The target is a DUF1857 domain-containing protein from Actinomycetes.

Target sequence: MATLSWTLAVAGPGDDPFRPDADQVWEGLVHKSEHPSPYVPAVTACRVLERYSDGFLREITVRDTERVRERVTFEDHRRVVFQPLNDPCIAKIVNELGRDDEGLPTLSLRVTLSPAGVEKAEQTRYFRHETERYFSDALRFIVEGLVQRCTR

Starting nanobody, numbered sequentially along its chain: QVQLVESGGGSVQAGGSLRLSCAASGSISSFYALAWFRQAPGKGREGVAVIFGFTAYADAVKGRFTISQDNAKNTLYLQMNSLKPEDTAMYYCAAGDSSSGYSYLYLFIPLDYWGQGTQVTVSS

The predicted pose of the binder on its target:
Amino acid sequence: MATLSWTLAVAGPGDDPFRPDADQVWEGLVHKSEHPSPYVPAVTACRVLERYSDGFLREITVRDTERVRERVTFEDHRRVVFQPLNDPCIAKIVNELGRDDEGLPTLSLRVTLSPAGVEKAEQTRYFRHETERYFSDALRFIVEGLVQRCTR
Amino acid sequence: QVQLVESGGGSVQAGGSLRLSCAASGSISSFYALAWFRQAPGKGREGVAVIFGFTAYADAVKGRFTISQDNAKNTLYLQMNSLKPEDTAMYYCAAGDSSSGYSYLYLFIPLDYWGQGTQVTVSS
């Protein structure tokens, strides 16, 4: 098992960016958990199958071809935890609300890989420039969605 | 069950060229990832080239090697030019589907199927 982590400021573009407050970011993360497509275009559909006191079970469709079922758990104003039911490579994904040194909101993405996921991730190291760019672009797209939700 | 069979290996002088082929038993257009890896004696298997939403090359072969596919012939290719003794290795074709629904994160390449390999030997 290995956990990978990335952290971004939740800020709009430019030199004096708009920064949503922590409550606004949290509301966006909750919205994203049930309506992921505006934040993650590769997710082309999402359906809640069951609801619980602390979250829900969802089924997402990725690129119109792959279906993934995830247990979604909310730790109020701290993080959203996604646990896939049967994935060979991903054990857990966490979206964590945090604060930078100035007290402004950040989003951390944490991904826990299974042993098989770790092996496959080692194969990406030979192509790291491209894979890191694609992942960084995806994370920025999530942040842009969180910001845009607040400026409409 | 997917089977991958490499061919086109052999011995060549430094500066020469070879083209490797990989024949697939299933349709290669159905895979999200197609790749070539290599393993020199006493070393680990390392990535050479990949097609996975993009085309990428290891630094050591960039500008000299070209990965391509011909869907009509159901074949993956590796064109290797300006060969060096350091390119001596067993070359493996690899392919994968999106058995992980999280391949869209680009944290890993889903390479589930591997060929038996073809030897490339480059003499100085």

All structures and substitution effects described here come from computation, and none was measured in an experiment.

The first design combines S98G and Y106T in the binder's CDR3. Ser98 lies against the target's Glu66, while Tyr106 hydrogen-bonds to the target's Arg63 and rests on its Tyr134. The pair is predicted to diminish binding greatly, so the starting nanobody remains the parent sequence, the best so far and the basis for the next design. Gly98 only grazes Glu66, and Thr106 keeps Tyr134 but loses the bond to Arg63. Lost side-chain bulk may be responsible, though the cost cannot be divided between the substitutions.

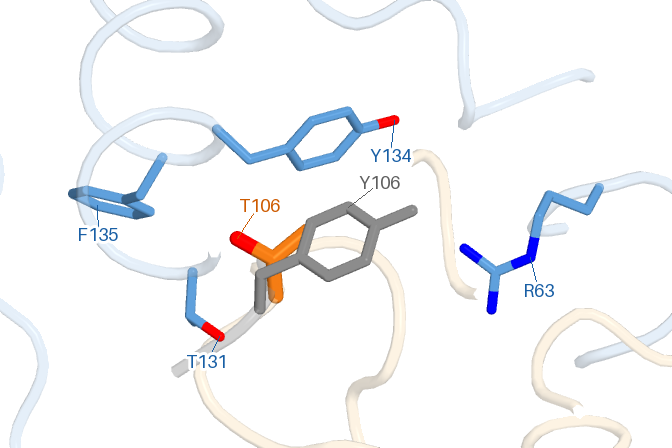
Y106T near the target's Arg63, Thr131, Tyr134 and Phe135, with the old side chain in gray, the new one in orange and target residues in blue. These views use one predicted model apiece and draw its polar contacts as dashes; a bond that most other predictions lack is treated as absent in the text.

L105G removes a CDR3 side chain that only brushes the target's Ile93 and Phe135. The design ranks far lower than the parent sequence. No reliable binding pose emerges, which such light contacts do not explain. Glycine may leave the loop too flexible to hold its shape.

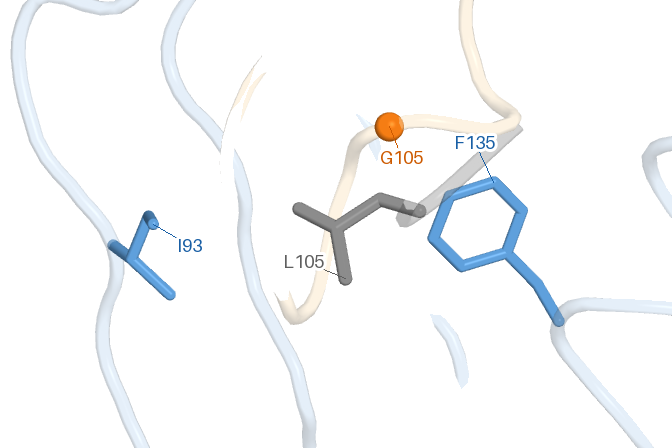
L105G beside the target's Ile93 and Phe135.

Ile109, also in CDR3, sits against the target's Thr124 and Phe127. With I109T, predicted affinity decreases sharply, and the binder cannot be placed with confidence. Threonine keeps the branched shape but is smaller and polar, probably a poor match for the ring of Phe127.

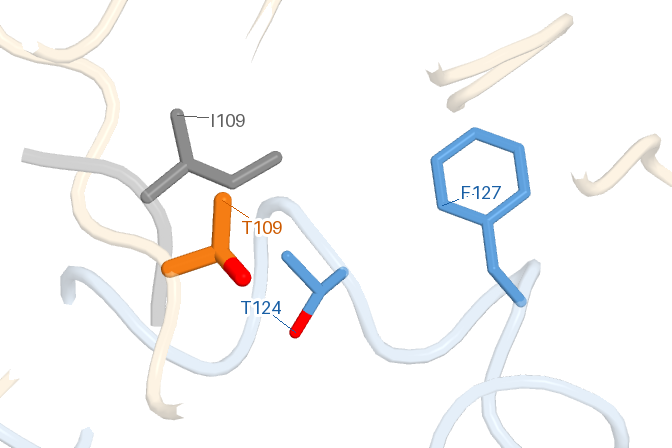
I109T with the target's Thr124 and Phe127.

L107F puts an aromatic ring where CDR3 meets a hydrophobic pocket formed by the target's Trp6, Val111 and Phe135. This design ranks lower. Phe107 keeps those partners and also reaches the target's Leu4, so extra contact is not enough. The rigid ring may fit the pocket less comfortably.

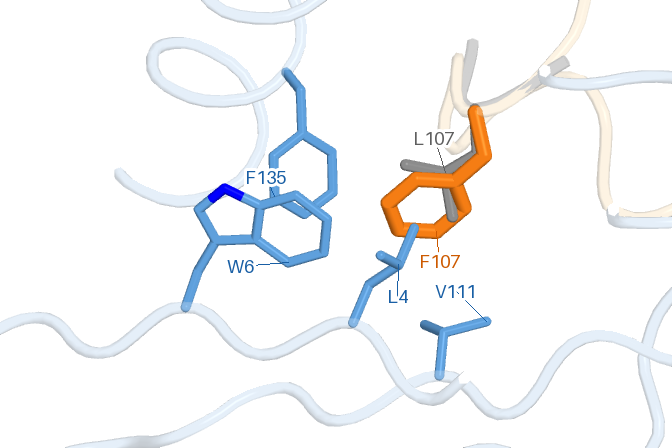
L107F among the target's Leu4, Trp6, Val111 and Phe135.

Y102I replaces a CDR3 tyrosine that nestles among the target's Val68, Glu70, Pro84, Asp87, Ile90 and Ile93 and hydrogen-bonds to Glu70. The substitution is predicted to diminish binding. Ile102 makes no consistent contact with the target, which suggests that this site needs the reach of the ring, its hydroxyl, or both.

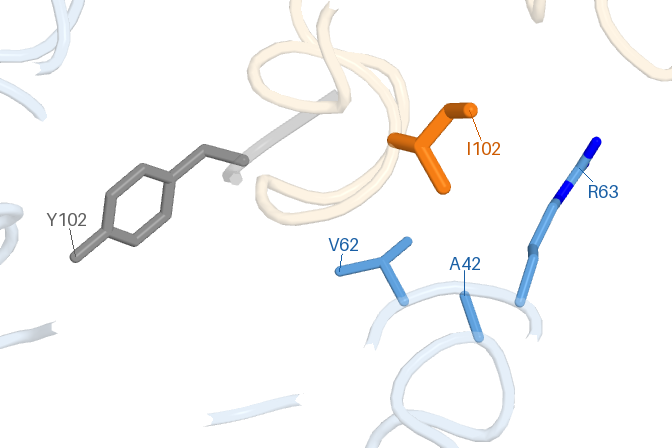
Y102I, with the old binder overlaid on the new pose and the target's Ala42, Val62 and Arg63 drawn.

Nearby, the binder's Tyr104 covers the target's Val40, Ala42 and Val62. Y104M brings a large decrease in predicted affinity, and the model settles on no dependable pose. Methionine is hydrophobic, but its flexible chain probably cannot replace a flat ring over these small side chains.

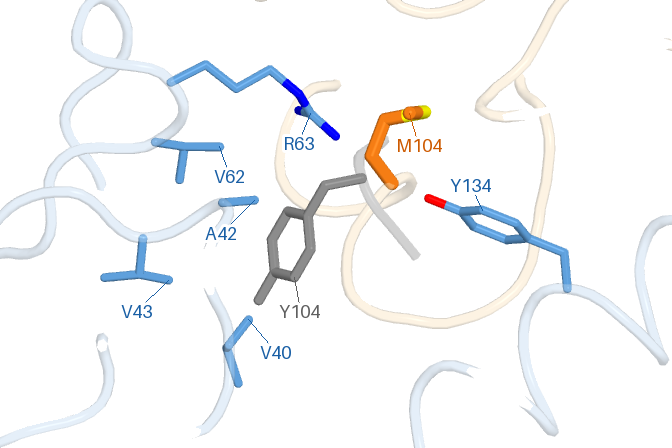
Y104M near the target's Val40, Ala42, Val43, Val62, Arg63 and Tyr134.

A58V enlarges a CDR2 residue at the fringe of the target's Tyr126 and Phe127. It is predicted to boost binding, and this design becomes the parent sequence. Val58 still touches both rings only lightly, while the binder's Tyr32 gains a hydrogen bond to the target's Arg63. The local contacts do not explain the gain, although a little more hydrophobic bulk may help seat the binder.

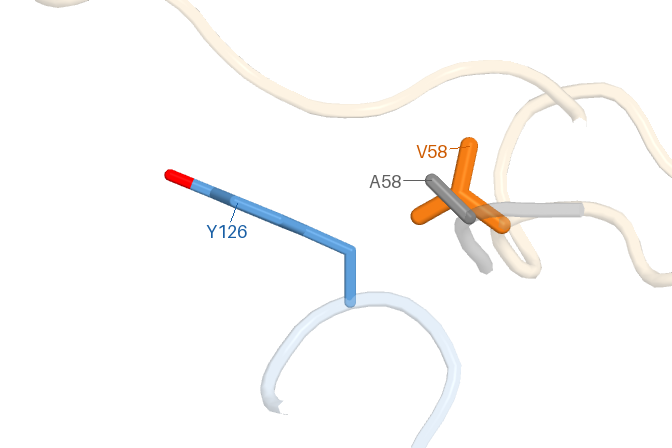
A58V next to the target's Tyr126.

L107M returns to the binder's leucine in the pocket of target residues Trp6, Val111 and Phe135. It ranks far lower than the new parent sequence. Like phenylalanine, methionine adds contact with the target's Leu4, but a backbone-to-backbone hydrogen bond between the binder's Ile109 and the target's Lys120 disappears. A longer side chain may push the neighboring stretch of loop out of position.

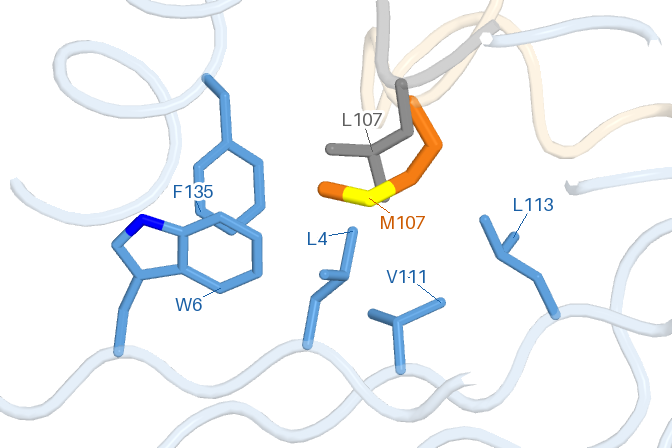
L107M among the target's Leu4, Trp6, Val111, Leu113 and Phe135.

Y106F removes just the hydroxyl from the binder's Tyr106, which now hydrogen-bonds to the target's Arg63 and lies along its Thr131 and Tyr134. Predicted affinity decreases. Phe106 retains Tyr134 but loses Arg63 and Thr131, so the hydroxyl appears to contribute a polar link and perhaps to position the ring.

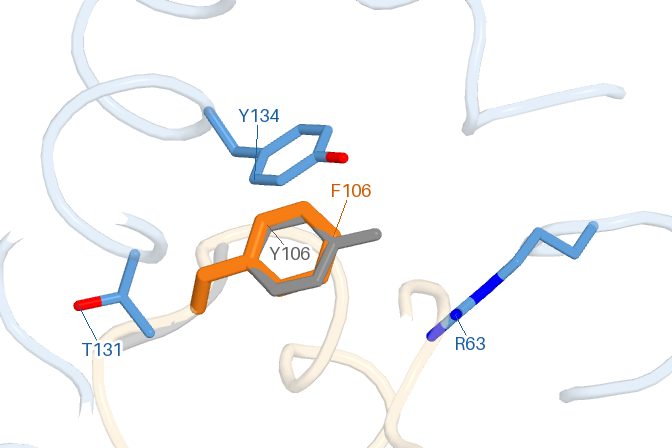
Y106F with the target's Arg63, Thr131 and Tyr134.

The next design pairs Y102V with Y106I. These replace the binder tyrosines that bond to the target's Glu70 and Arg63, with their rings against Ile90 and Tyr134, respectively. Together they are predicted to diminish binding severely. Val102 has no lasting target contact, and Ile106 merely skims the target's Thr131 and Phe135. Branched aliphatic side chains seem unable to span these sites, though this design does not separate their effects.

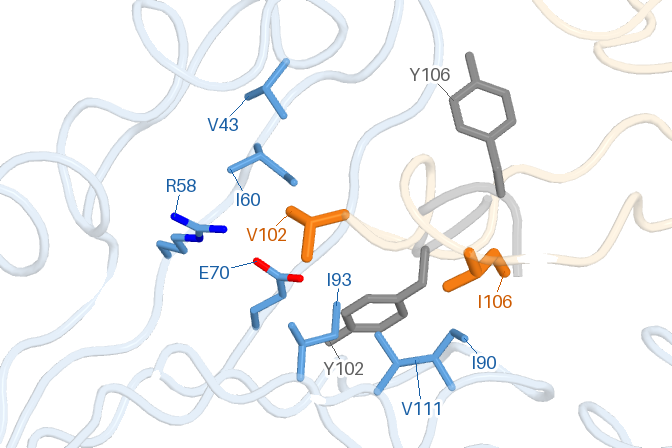
Y102V and Y106I, with the old binder overlaid on the new pose and the target's Val43, Arg58, Ile60, Glu70, Ile90, Ile93 and Val111 drawn.

Y102V is then made alone, removing the ring that bonds to the target's Glu70 and touches its Val68, Pro84, Asp87, Ile90 and Ile93. The design ranks much lower. Valine reaches only Ile90 and probably leaves most of the site empty. This substitution is thus enough for a large predicted loss even with the binder's Tyr106 intact.

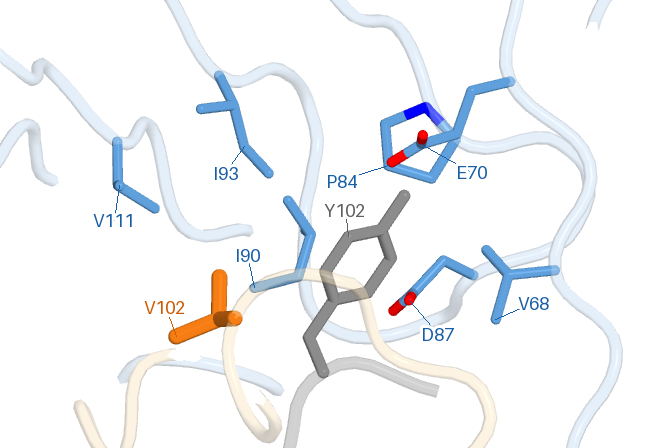
Y102V among the target's Val68, Glu70, Pro84, Asp87, Ile90, Ile93 and Val111.

V58I and S98I enlarge two peripheral binder residues, with Val58 just reaching the target's Tyr126 and Phe127, and Ser98 its Glu66. The combination is predicted to diminish binding. Ile58 gains nothing on the rings, Ile98 presses against Glu66, and the backbone bond from the binder's Ile109 to the target's Lys120 is lost. A hydrophobic group beside a carboxylate may be unfavorable, but either substitution could be responsible.

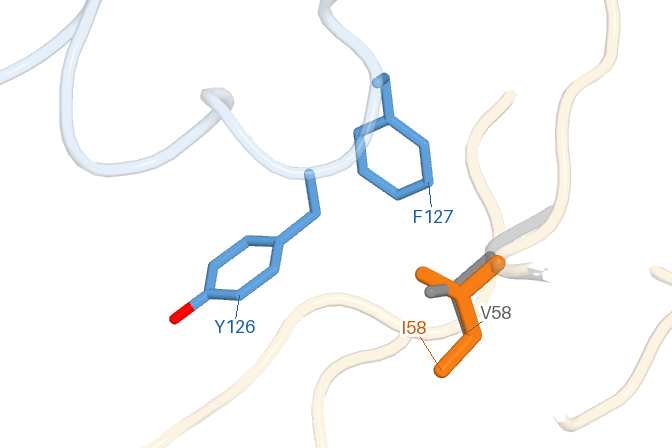
V58I beside the target's Tyr126 and Phe127.

V50I lengthens a CDR2 residue resting on the target's Phe127, and the accompanying Y102R replaces the tyrosine bonded to the target's Glu70. Predicted affinity decreases steeply. Ile50 keeps Phe127, while Arg102 forms a salt bridge with Glu70 and still touches the target's Ile90 and Ile93. However, it loses the target's Val68, Pro84 and Asp87 and brings a positive charge close to the target's Arg58. Repulsion and poorer packing may outweigh the salt bridge, although V50I could also contribute.

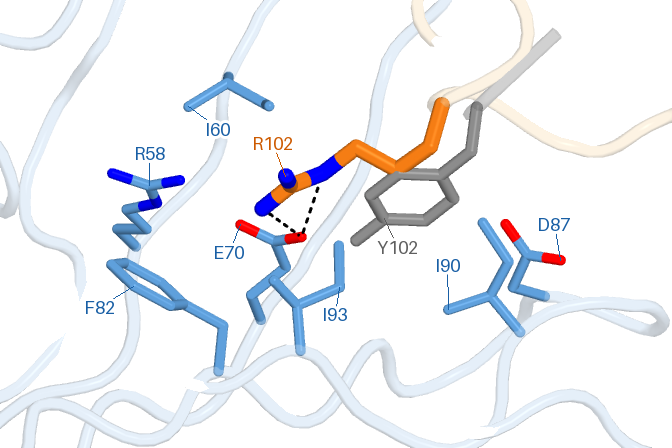
Y102R among the target's Arg58, Ile60, Glu70, Phe82, Asp87, Ile90 and Ile93.

Y102I is now made in the parent sequence carrying Val58, where Tyr102 still bonds to the target's Glu70 and fills the space by its Ile90 and Ile93. It ranks far lower, a larger drop than before. Ile102 again finds no stable partner, and the binder's Ser100 loses its hydrogen bond to the target's Asp87. The tyrosine probably anchors the surrounding loop as well.

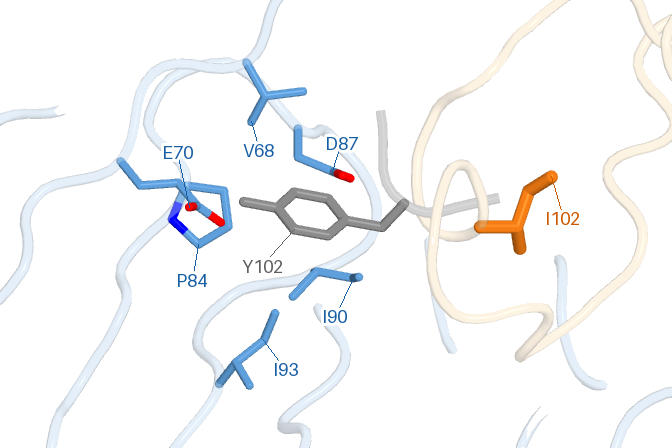
Y102I with the target's Val68, Glu70, Pro84, Asp87, Ile90 and Ile93.

Y32I and L107V are made together. Tyr32, in CDR1, leans on and hydrogen-bonds to the target's Arg63, while Leu107 occupies the pocket of Trp6, Val111 and Phe135. Predicted affinity increases, making this design the parent sequence. Ile32 has no regular target contact. Val107 gives up Trp6, keeps Val111 and Phe135, and adds the target's Leu4 and Leu113, with the binder's Phe108 also reaching Leu113. A compact side chain may let the loop settle more closely, consistent with the losses for phenylalanine and methionine, but neither substitution can be credited alone.

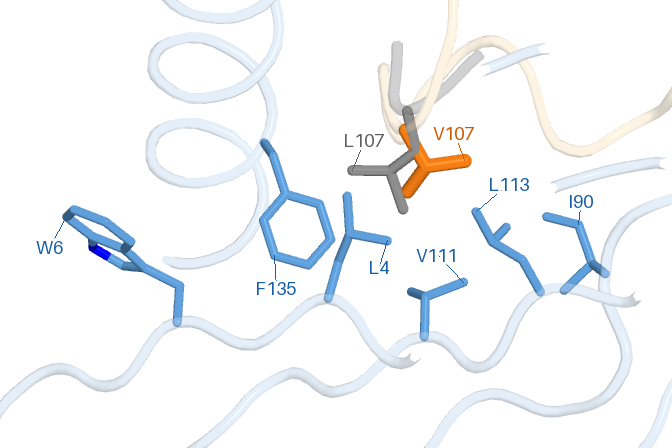
L107V among the target's Leu4, Trp6, Ile90, Val111, Leu113 and Phe135.

G53T adds a side chain in CDR2, where glycine has only glancing contact with the target's Tyr134. Predicted affinity is essentially unchanged, and the parent sequence keeps Gly53. Thr53 does lie against Tyr134, but the binder's Phe108 loses the target's Leu113, and the two effects may cancel.

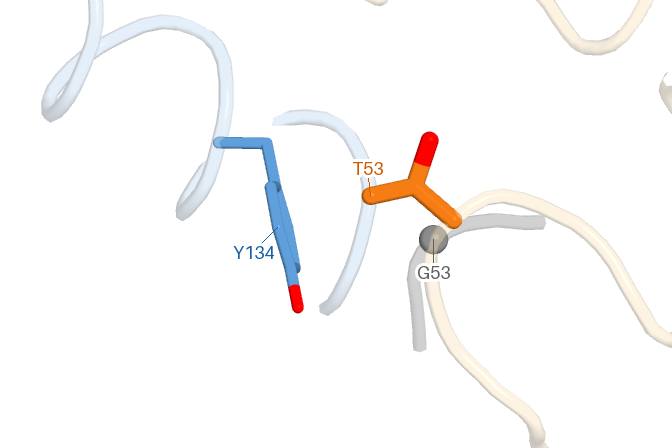
G53T next to the target's Tyr134.

Y104T shortens the binder side chain that covers the target's Val40, Ala42 and Val62. The design ranks far below the parent sequence. Thr104 hydrogen-bonds to the target's Arg63 but abandons the hydrophobic patch, and the binder's Ser100 loses its bond to the target's Asp87. As with methionine, the likely cause is the missing ring.

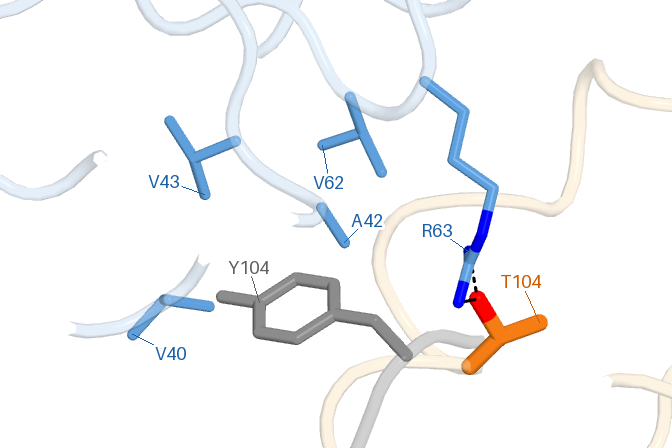
Y104T near the target's Val40, Ala42, Val43, Val62 and Arg63.

The best design overall carries Y32I, A58V and L107V. It ranks far higher than the starting nanobody, and its interface is predicted with confidence.

Final sequence: QVQLVESGGGSVQAGGSLRLSCAASGSISSFIALAWFRQAPGKGREGVAVIFGFTAYVDAVKGRFTISQDNAKNTLYLQMNSLKPEDTAMYYCAAGDSSSGYSYLYVFIPLDYWGQGTQVTVSS

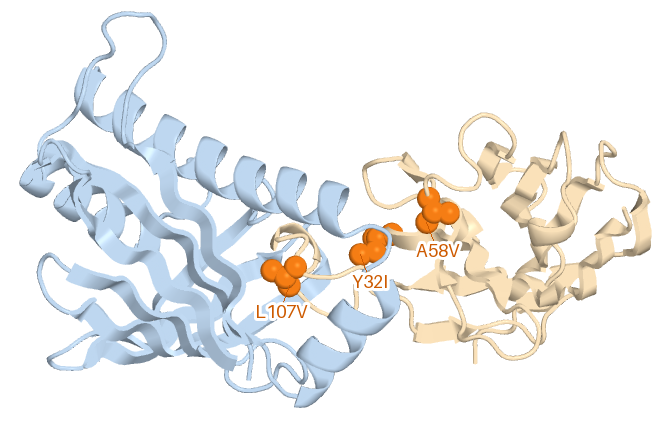
The whole final complex, with the target in pale blue, the binder in pale orange and the side chains that differ from the start as orange spheres.

For this target, the predictions favor a binder whose CDR3 carries most of the interface with aromatic and hydrophobic side chains. Tyrosine is preferred at 102, to bond to the target's Glu70 and fill the site by Ile90 and Ile93, and at 104, to cover the target's Val40, Ala42 and Val62. It is also preferred at 106, along the target's Thr131 and Tyr134, although in the final model the binder's Ser103 supplies the bond to Arg63. Position 107 appears to suit a compact, branched hydrophobic residue, with valine tested only alongside Y32I. The binder's Leu105 and Ile109 are best retained.

Around this core, the modelled binder meets the target's Tyr126 and Phe127 with framework Phe37 and CDR2 Val50 and Val58, where valine is favored over alanine at 58. The binder's Phe54 and Phe108 add aromatic packing, its Ser100 bonds to the target's Asp87, and its Asp112 forms a salt bridge with the target's Lys120, though these roles are not tested by substitution.

The predictions argue against replacing the CDR3 tyrosines, lengthening residue 107, or placing glycine at 105 or threonine at 109. A positive charge at 102, near the target's Arg58, also looks risky. An added contact or hydrogen bond is not expected to help when it costs the fit of these core side chains.